The target is the S1 motif domain-containing protein from Paenibacillus: MIYLCACEEPELGTYYFETDQDGVALRQIVIEEDGSRVTSHRKHELYHFMLAEHPIDLSDPSYERIPKARFEELWSEVLLATMEEWRQIKQALPIGQKVAGSIEAFFPQGTLVDLFEHRAVGLADTAFLKQHSPREWMYPGYKLTASVKGYDEINQWVLLDQTRMLDGERRVVER

The starting antibody Fv, numbered sequentially along each chain: VH: EVQLVESGGGLVQPGGSLRLSCAASEFRVRYFDMSWVRQAPGKGLEWVSVILPPIQKLYADSVKGRFTISRDNSKNTLYLQMNSLRAEDTGVYYCAREEGGRFNYWGQGTLVTVSS VL: DIQMTQSPSSLSASVGDRVTITCQASQDISDNLNWYQQKPGKAPKLLIFDAFQLETGVPSRFSASGSGTDFTFTISSLQPEDIATYYCHQYLNFPNTFGQGTRLEIK

Predicted complex (target, then binder):
């Protein structure tokens, strides 16, 4: 994993990334001018899930390589702010529980799912969904069922398996 | 309401320069792919340039080396610096917000005329 | 670069007619195609995204289909307010490219 900062360009804002060797972003933190943070682990009210959609050009001098420990310090602060919410989600969603949700986004880690009744973010296997669903249903807003497989403590996401799309049923897409 | 307002167009001689501005409201430009799309009089749409969060900039071959896209996050404004202008650069220039590959918000455009 | 070819370049039809416009990509673009309407003196307006999905607030007489290289846009019953130029747009790769447009007029 490679850790990057776009910190010395005030017009660009302050961005922190974890990427793979090809520059594909996996985690992101943006620090606003007022010190507030927009992160990839939770849906933002206005900007939804924010993760760089295009590989970072690792040769661009606007990015500075940073130590893993620097990124993890910032990420730990992010997780602390959502820690109580996460604890409650895990208590409400034991392993094996059946859940319903809708597709929100496609990240490198998998398909992000809104578990609306639980105010929780689920992670489903994108390859499995594509293999077992019509392509026309693989868009945000389409509904699915799943079972809780476990928990991703790095992002505070509920891991899902046994995913099944609900016959093309679609939640109204919000703008 | 999301709004995009272009300004800075005008008449300029070949070889001249202009800077276009696009002021955005109700969202932060830093979080979206922001593009310039132009249209010559009586012609179709031509994509010109995009700035991708956080800093990646891409250009159509026809403008590469002459145009520079940028933004100022504190003013929430997108810019297009156009240098070495040519007659074929004449047209209406739109700024557009991109979301998931679609241009769902457009400004009303600003006219650039490159003529002797 | 991906070239987008629209047919026809212009079209005259009567109110109530079914109108069909086609768009062909020079390579497979999957569903990465949008349709825009542009009225004279106005900015383009998104009608359809991802080959077949209707944008919010767009009347149901508009529809589209296709995948890969061949795409179709349809107005089921032409209305006077549909007089415009229509563009397809691929977004699989940069540079993004548009079809040359189809000008639609009333007979």
């Amino acid at each position: 994993m490679i850790y990057l900062c776009a910190c010395e360009e005030p017009e660009l804002g302050t961005y922190y990334f974890e990427t793979d060797q090809d520059g594909v972003a996996l985690r992101q933190i943006v620090i606003e001018e007022d010190g507030s943070r927009v992160t990839s682990h939770r849906k933002h009210e206005l900007y939804h899930f924010m993760l760089a959609e295009h590989p970072i050009d690792l040769s661009d001098p606007s990015y500075e390589r940073i130590p893993k420990a620097r990124f993890e310090e910032l990420w730990s602060e992010v997780l602390l702010a959502t820690m109580e919410e996460w604890r409650q989600i895990k208590q409400a969603l034991p392993i094996g529980q059946k859940v319903a949700g809708s597709i929100e986004a496609f990240f490198p880690q998998g398909t992000l799912v809104d578990l609306f009744e639980h105010r929780a973010v689920g992670l489903a296997d994108t390859a499995f969904l594509k293999q077992h669903s019509p392509r026309e249903w693989m868009y945000p807003g389409y509904k699915l069922t799943a079972s809780v497989k476990g928990y991703d403590e790095i992002n505070q996401w509920v891991l899902l398996d046994q995913t099944r799309m609900l016959d093309g049923e679609r939640r109204v897409v919000e703008r | 309401e999301v709004q995009l307002v272009e300004s800075g167009g005008g008449l300029v001689q070949p070889g001249g320069s202009l800077r276009l501005s696009c002021a955005a409201s109700e969202f932060r430009v830093r979080y979206f792919d922001m593009s310039w799309v132009r249209q010559a009089p009586g012609k179709g749409l031509e994509w010109v340039s995009v700035i991708l969060p956080p800093i990646q900039k891409l250009y159509a071959d026809s403008v590469k080396g002459r145009f520079t896209i940028s933004r100022d996050n504190s003013k929430n404004t997108l810019y297009l610096q156009m240098n070495s202008l040519r007659a074929e650069d004449t047209g209406v220039y739109y700024c557009a917000r991109e979301e998931g590959g679609r241009f769902n918000y457009w400004g009303q455009g600003t006219l650039v005329t490159v003529s002797s | 670069d991906i070239q987008m070819t629209q047919s026809p370049s212009s079209l005259s039809a009567s109110v109530g007619d079914r109108v069909t416009i086609t768009c062909q990509a020079s390579q497979d673009i999957s569903d990465n195609l949008n349709w825009y309407q542009q009225k004279p003196g106005k900015a383009p307006k998104l009608l359809i995204f991802d080959a077949f999905q209707l944008e919010t607030g767009v009347p149901s007489r508009f529809s589209a289909s296709g995948s890969g290289t061949d795409f179709t846009f349809t107005i089921s019953s032409l209305q006077p307010e549909d007089i415009a130029t229509y563009y397809c747009h691929q977004y699989l790769n940069f540079p993004n490219t548009f079809g040359q447009g189809t000008r639609l007029e009333i007979k």

All structures and binding outcomes here are a model's predictions, not measurements.

## Design 1: heavy Asp33His

Heavy Asp33His, in CDR-H1, scores about level with the start. Aspartate sits near the like charge of target Glu53, whereas histidine rests against that glutamate. Removing the apparent repulsion brings no clear benefit, so the start remains the running best.

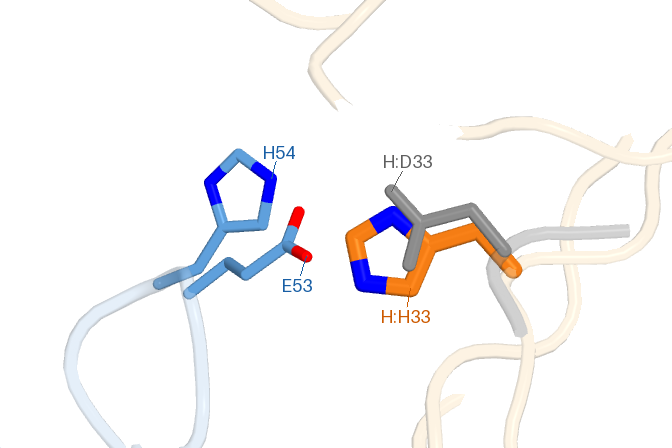
Heavy Asp33His, with the old side chain gray, the new one orange, and target Glu53 and His54 blue. In every panel, a dashed line is a polar contact in that particular model; a bond that most other predictions lack is treated as absent in the text.

## Design 2: heavy Gln56Met/light Glu55Gln

Heavy Gln56Met/light Glu55Gln comes out far behind in the prediction. Heavy Gln56, in CDR-H2, only grazes target Pro55, and light Glu55, in CDR-L2, has no lasting contact. The model cannot place the variant reliably. These sparse contacts do not explain the loss, and neither swap can be blamed alone.

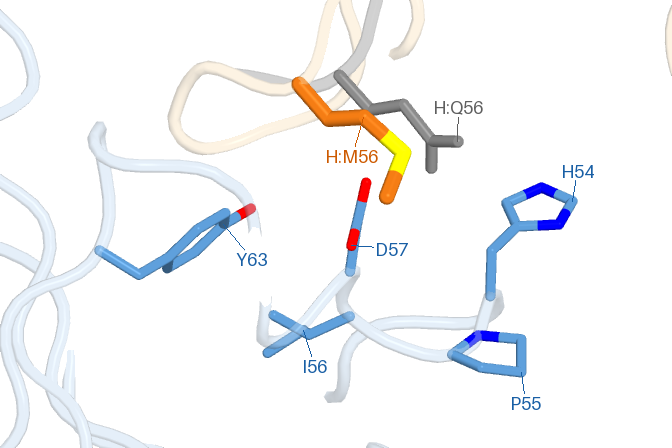
Heavy Gln56Met, with target His54, Pro55 and Ile56.

## Design 3: heavy Pro54Lys

Heavy Pro54Lys, in CDR-H2, is far less likely to bind, by the model. Proline nestles against target Tyr15, Phe17 and Tyr63, while the lysine variant has no dependable placement. A long, charged side chain probably suits this aromatic patch poorly, and the loop may need proline's rigidity.

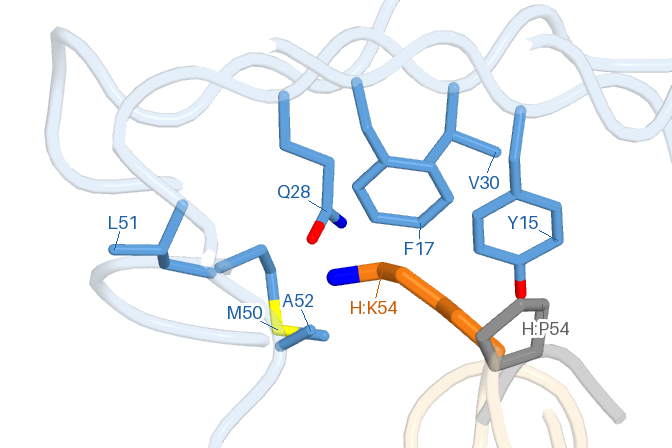
Heavy Pro54Lys laid onto the earlier design's pose, with target Tyr15, Phe17 and Ala52.

## Design 4: heavy Arg30His

Heavy Arg30His, in CDR-H1, is superior by the score and becomes the running best. Arginine forms salt bridges with target Glu32 and Glu33. Histidine gives these up, keeps the backbone hydrogen bond to target Tyr15, and adds packing and another hydrogen bond there. Heavy Arg28 also loses its bridge to target Glu33. In this setting, the closer fit to the tyrosine may outweigh the lost charge pairs.

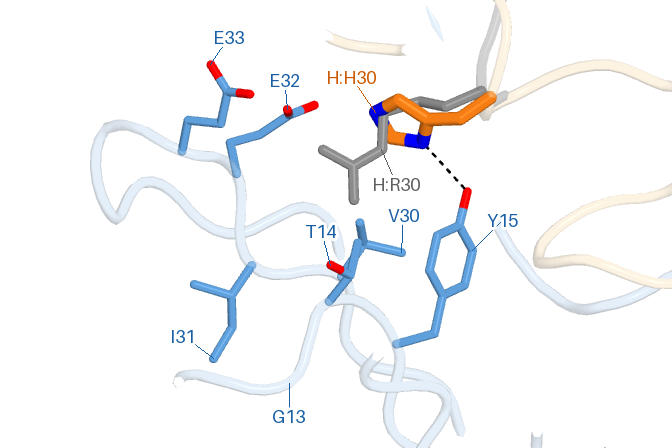
Heavy Arg30His, with target Tyr15, Glu32 and Glu33.

## Design 5: light Gln53Arg

Light Gln53Arg, in CDR-L2, is expected to enhance affinity and is carried forward. Glutamine merely brushes target Tyr139. Arginine lies along target Glu136 and Tyr139 and hydrogen bonds to the backbone of target Arg135 and Glu136, so its reach and donor groups plausibly explain the gain. Nearby contacts shift too: light Phe49 meets target Tyr139 as light Asp31, Asp50 and Phe52 lose contacts with it.

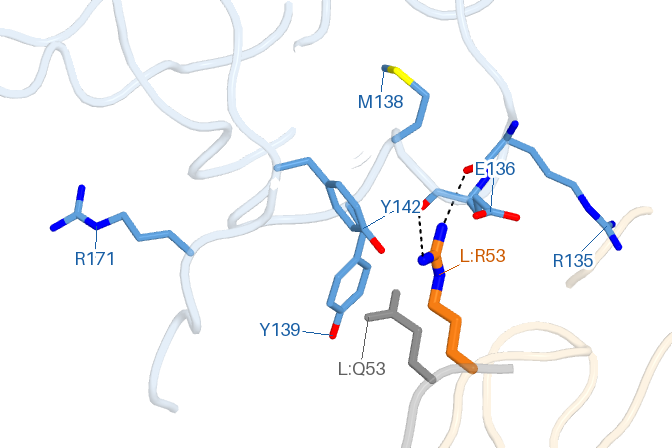
Light Gln53Arg, with target Arg135, Glu136 and Tyr139.

## Design 6: heavy Pro54Val

Heavy Pro54Val scores far below the running best. Proline contacts target Ala6, Tyr15, Phe17 and Tyr63. Valine touches target Tyr15, Phe17 and Ala52 and makes a backbone hydrogen bond to target Tyr63, but heavy His30 loses its side-chain hold on target Tyr15. Since a small hydrophobic residue fares badly as well as lysine, proline's ring probably matters for loop shape.

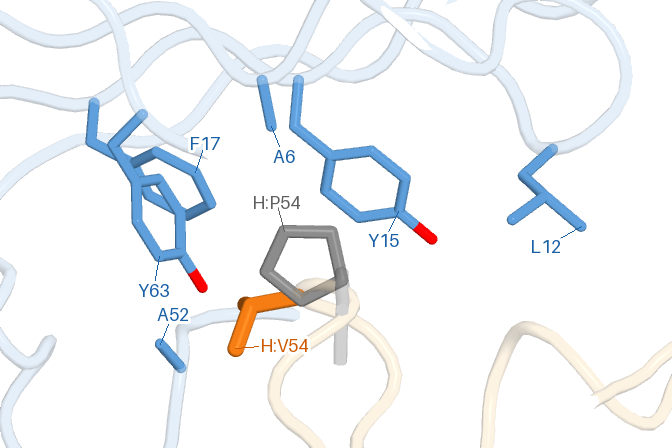
Heavy Pro54Val, with target Tyr15, Phe17, Ala52 and Tyr63.

## Design 7: heavy Pro53Phe/Gly100His

Heavy Pro53Phe/Gly100His comes out ahead in the prediction, and both swaps join the running best. The old residues hardly reach the target. In CDR-H2, phenylalanine now covers a largely hydrophobic surface formed by target Tyr15, Phe17, Gln28, Val30 and Ala52. In CDR-H3, histidine leans on target Glu53 and hydrogen bonds to it. Either swap, or both, could account for the gain.

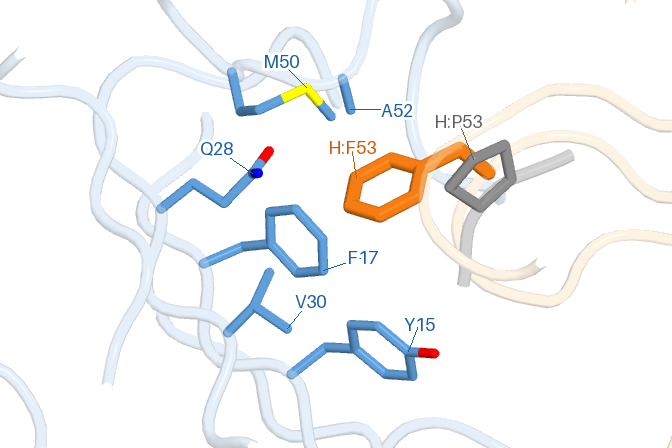
Heavy Pro53Phe, with target Tyr15, Phe17, Gln28, Val30 and Ala52.

## Design 8: light Arg53Phe

Light Arg53Phe is inferior by the score, so arginine stays. Phenylalanine still lies against target Glu136 and Tyr139, but cannot donate the hydrogen bonds that arginine now makes to the backbone of target Arg135, Glu136 and Met138. This suggests that packing alone is not enough here.

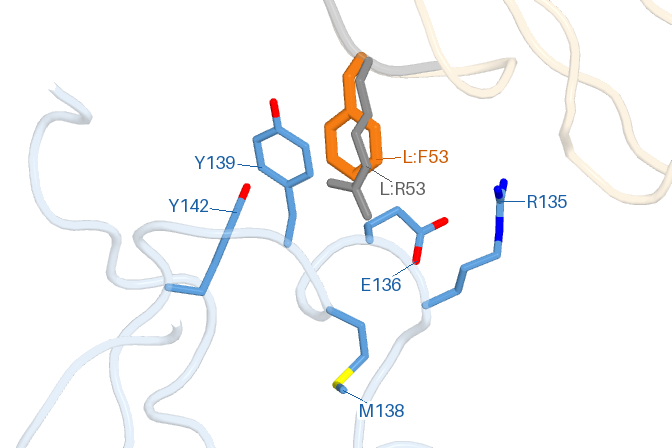
Light Arg53Phe, with target Arg135, Glu136, Met138 and Tyr139.

## Design 9: heavy Tyr31Lys

Heavy Tyr31Lys, in CDR-H1, is expected to reduce affinity. Tyrosine spans target Val30, Glu32, Val38, Tyr47 and Met50 and hydrogen bonds to the glutamate. Lysine forms a salt bridge with target Glu32 but loses both valines, while heavy Arg28 loses its own bridge to that glutamate. The new charge pair seems a poor exchange for the ring's broad contact.

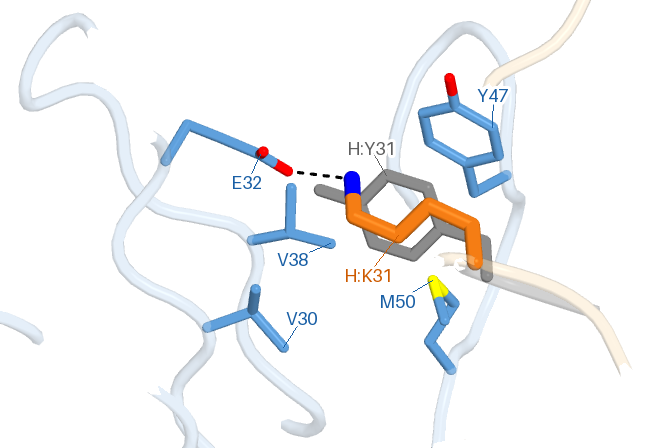
Heavy Tyr31Lys, with target Val30, Glu32, Val38, Tyr47 and Met50.

## Design 10: heavy His30Arg

The reversion heavy His30Arg leaves the prediction essentially unchanged, and histidine stays. Arginine now packs against and hydrogen bonds to target Tyr15, as histidine does. It trades a hydrogen bond with target Glu32 for a salt bridge to target Glu33 and a bond to the backbone of target Ile31. Histidine's earlier advantage apparently depends on its surroundings.

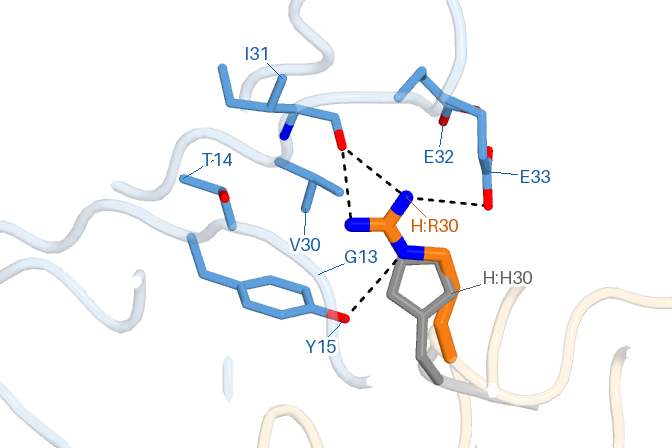
Heavy His30Arg, with target Tyr15, Ile31, Glu32 and Glu33.

## Design 11: heavy Phe53Val

By the model, heavy Phe53Val is about as likely to bind as the running best, which keeps phenylalanine. Of the ring's partners, valine retains only target Tyr15. New backbone hydrogen bonds, from heavy His30 to target Tyr15 and heavy His100 to target Glu53, may compensate. The large ring thus appears dispensable when heavy His100 is present.

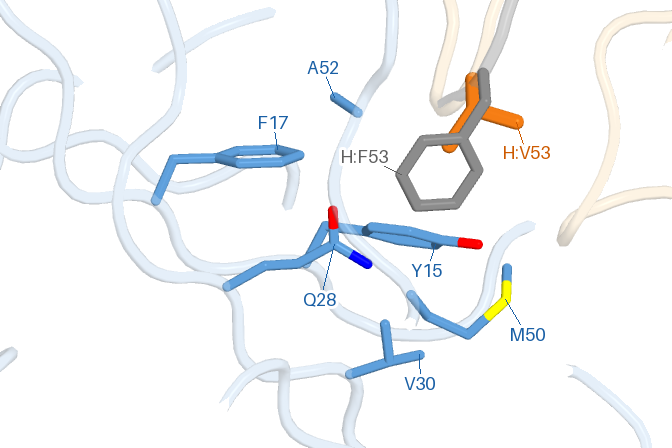
Heavy Phe53Val, with target Tyr15, Phe17 and Val30.

## Design 12: heavy Asp33Asn

Heavy Asp33Asn comes out roughly even and is not kept. Aspartate by now hydrogen bonds to target His54, whereas asparagine only skims target Glu53 and His54. Taken with the earlier histidine swap, this suggests that neither the charge nor the bond matters much.

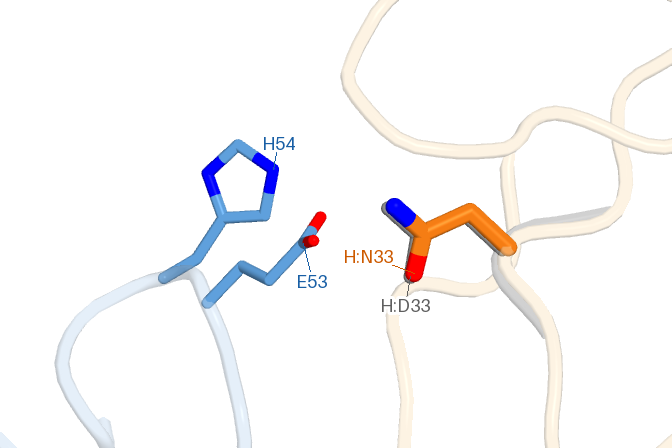
Heavy Asp33Asn, with target Glu53 and His54.

## Design 13: light Asp31His

Light Asp31His, in CDR-L1, scores below the running best. Aspartate's salt bridge with target Arg135 gives way to a hydrogen bond and packing. A negative charge probably complements that arginine better, although heavy-chain contacts also shift, including loss of the bridge between heavy Arg28 and target Glu32.

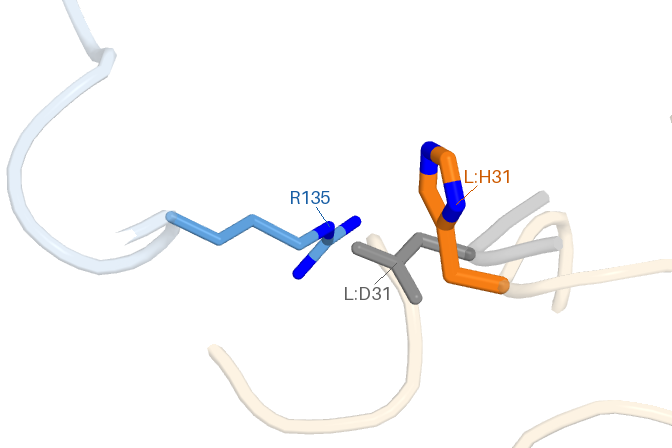
Light Asp31His, with target Arg135.

## Design 14: heavy Arg28Tyr/light Phe94Ser

Heavy Arg28Tyr/light Phe94Ser scores on a par with the running best, and neither swap is kept. In CDR-H1, tyrosine preserves the packing and backbone hydrogen bond with target Tyr47 but loses the salt bridge to target Glu32. In CDR-L3, serine drops a marginal contact with target His54. Both losses seem tolerable, though opposing effects could cancel.

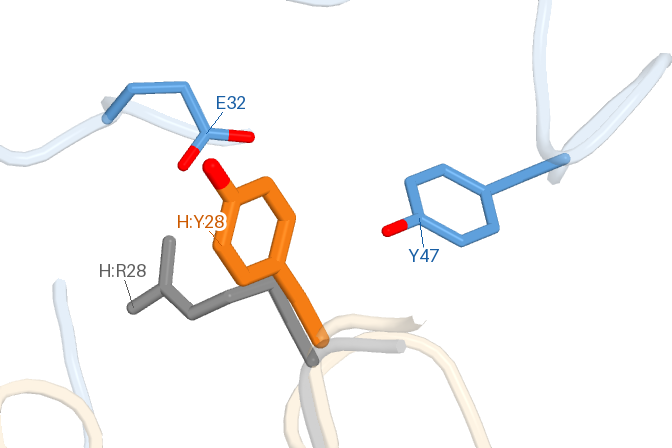
Heavy Arg28Tyr, with target Glu32 and Tyr47.

## What the target wants from a binder

Design 7 is the overall best. It carries heavy Arg30His/Pro53Phe/Gly100His and light Gln53Arg, scores far above the start, and has a confidently predicted interface.

Its sequence: VH: EVQLVESGGGLVQPGGSLRLSCAASEFRVHYFDMSWVRQAPGKGLEWVSVILFPIQKLYADSVKGRFTISRDNSKNTLYLQMNSLRAEDTGVYYCAREEHGRFNYWGQGTLVTVSS VL: DIQMTQSPSSLSASVGDRVTITCQASQDISDNLNWYQQKPGKAPKLLIFDAFRLETGVPSRFSASGSGTDFTFTISSLQPEDIATYYCHQYLNFPNTFGQGTRLEIK

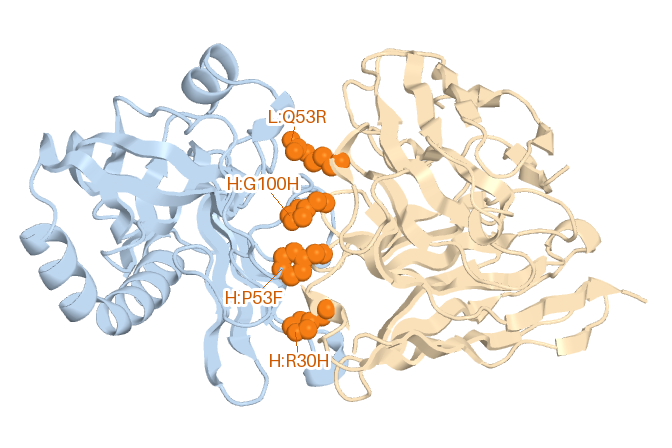
The final complex, with the target pale blue, the binder pale orange, and side chains that differ from the start as orange spheres.

On the heavy chain, the predictions favor a rigid proline at 54 against target Tyr15, Phe17 and Tyr63, and a broad tyrosine ring at 31 across the surface around target Val30 and Tyr47. Heavy 30 can be histidine or, in the final setting, arginine, each engaging target Tyr15. Phenylalanine or valine suits heavy 53 when paired with heavy His100, which hydrogen bonds to target Glu53. Heavy 33 appears tolerant.

On the light chain, the predictions favor an acidic residue at 31 facing target Arg135, and arginine at 53 donating hydrogen bonds to the nearby target backbone.

The swap to avoid most, by the model, is lysine or valine for heavy Pro54, along with the combination heavy Gln56Met/light Glu55Gln. Lysine at heavy 31, histidine at light 31 and phenylalanine at light 53 are also disfavored, even though each still touches the target.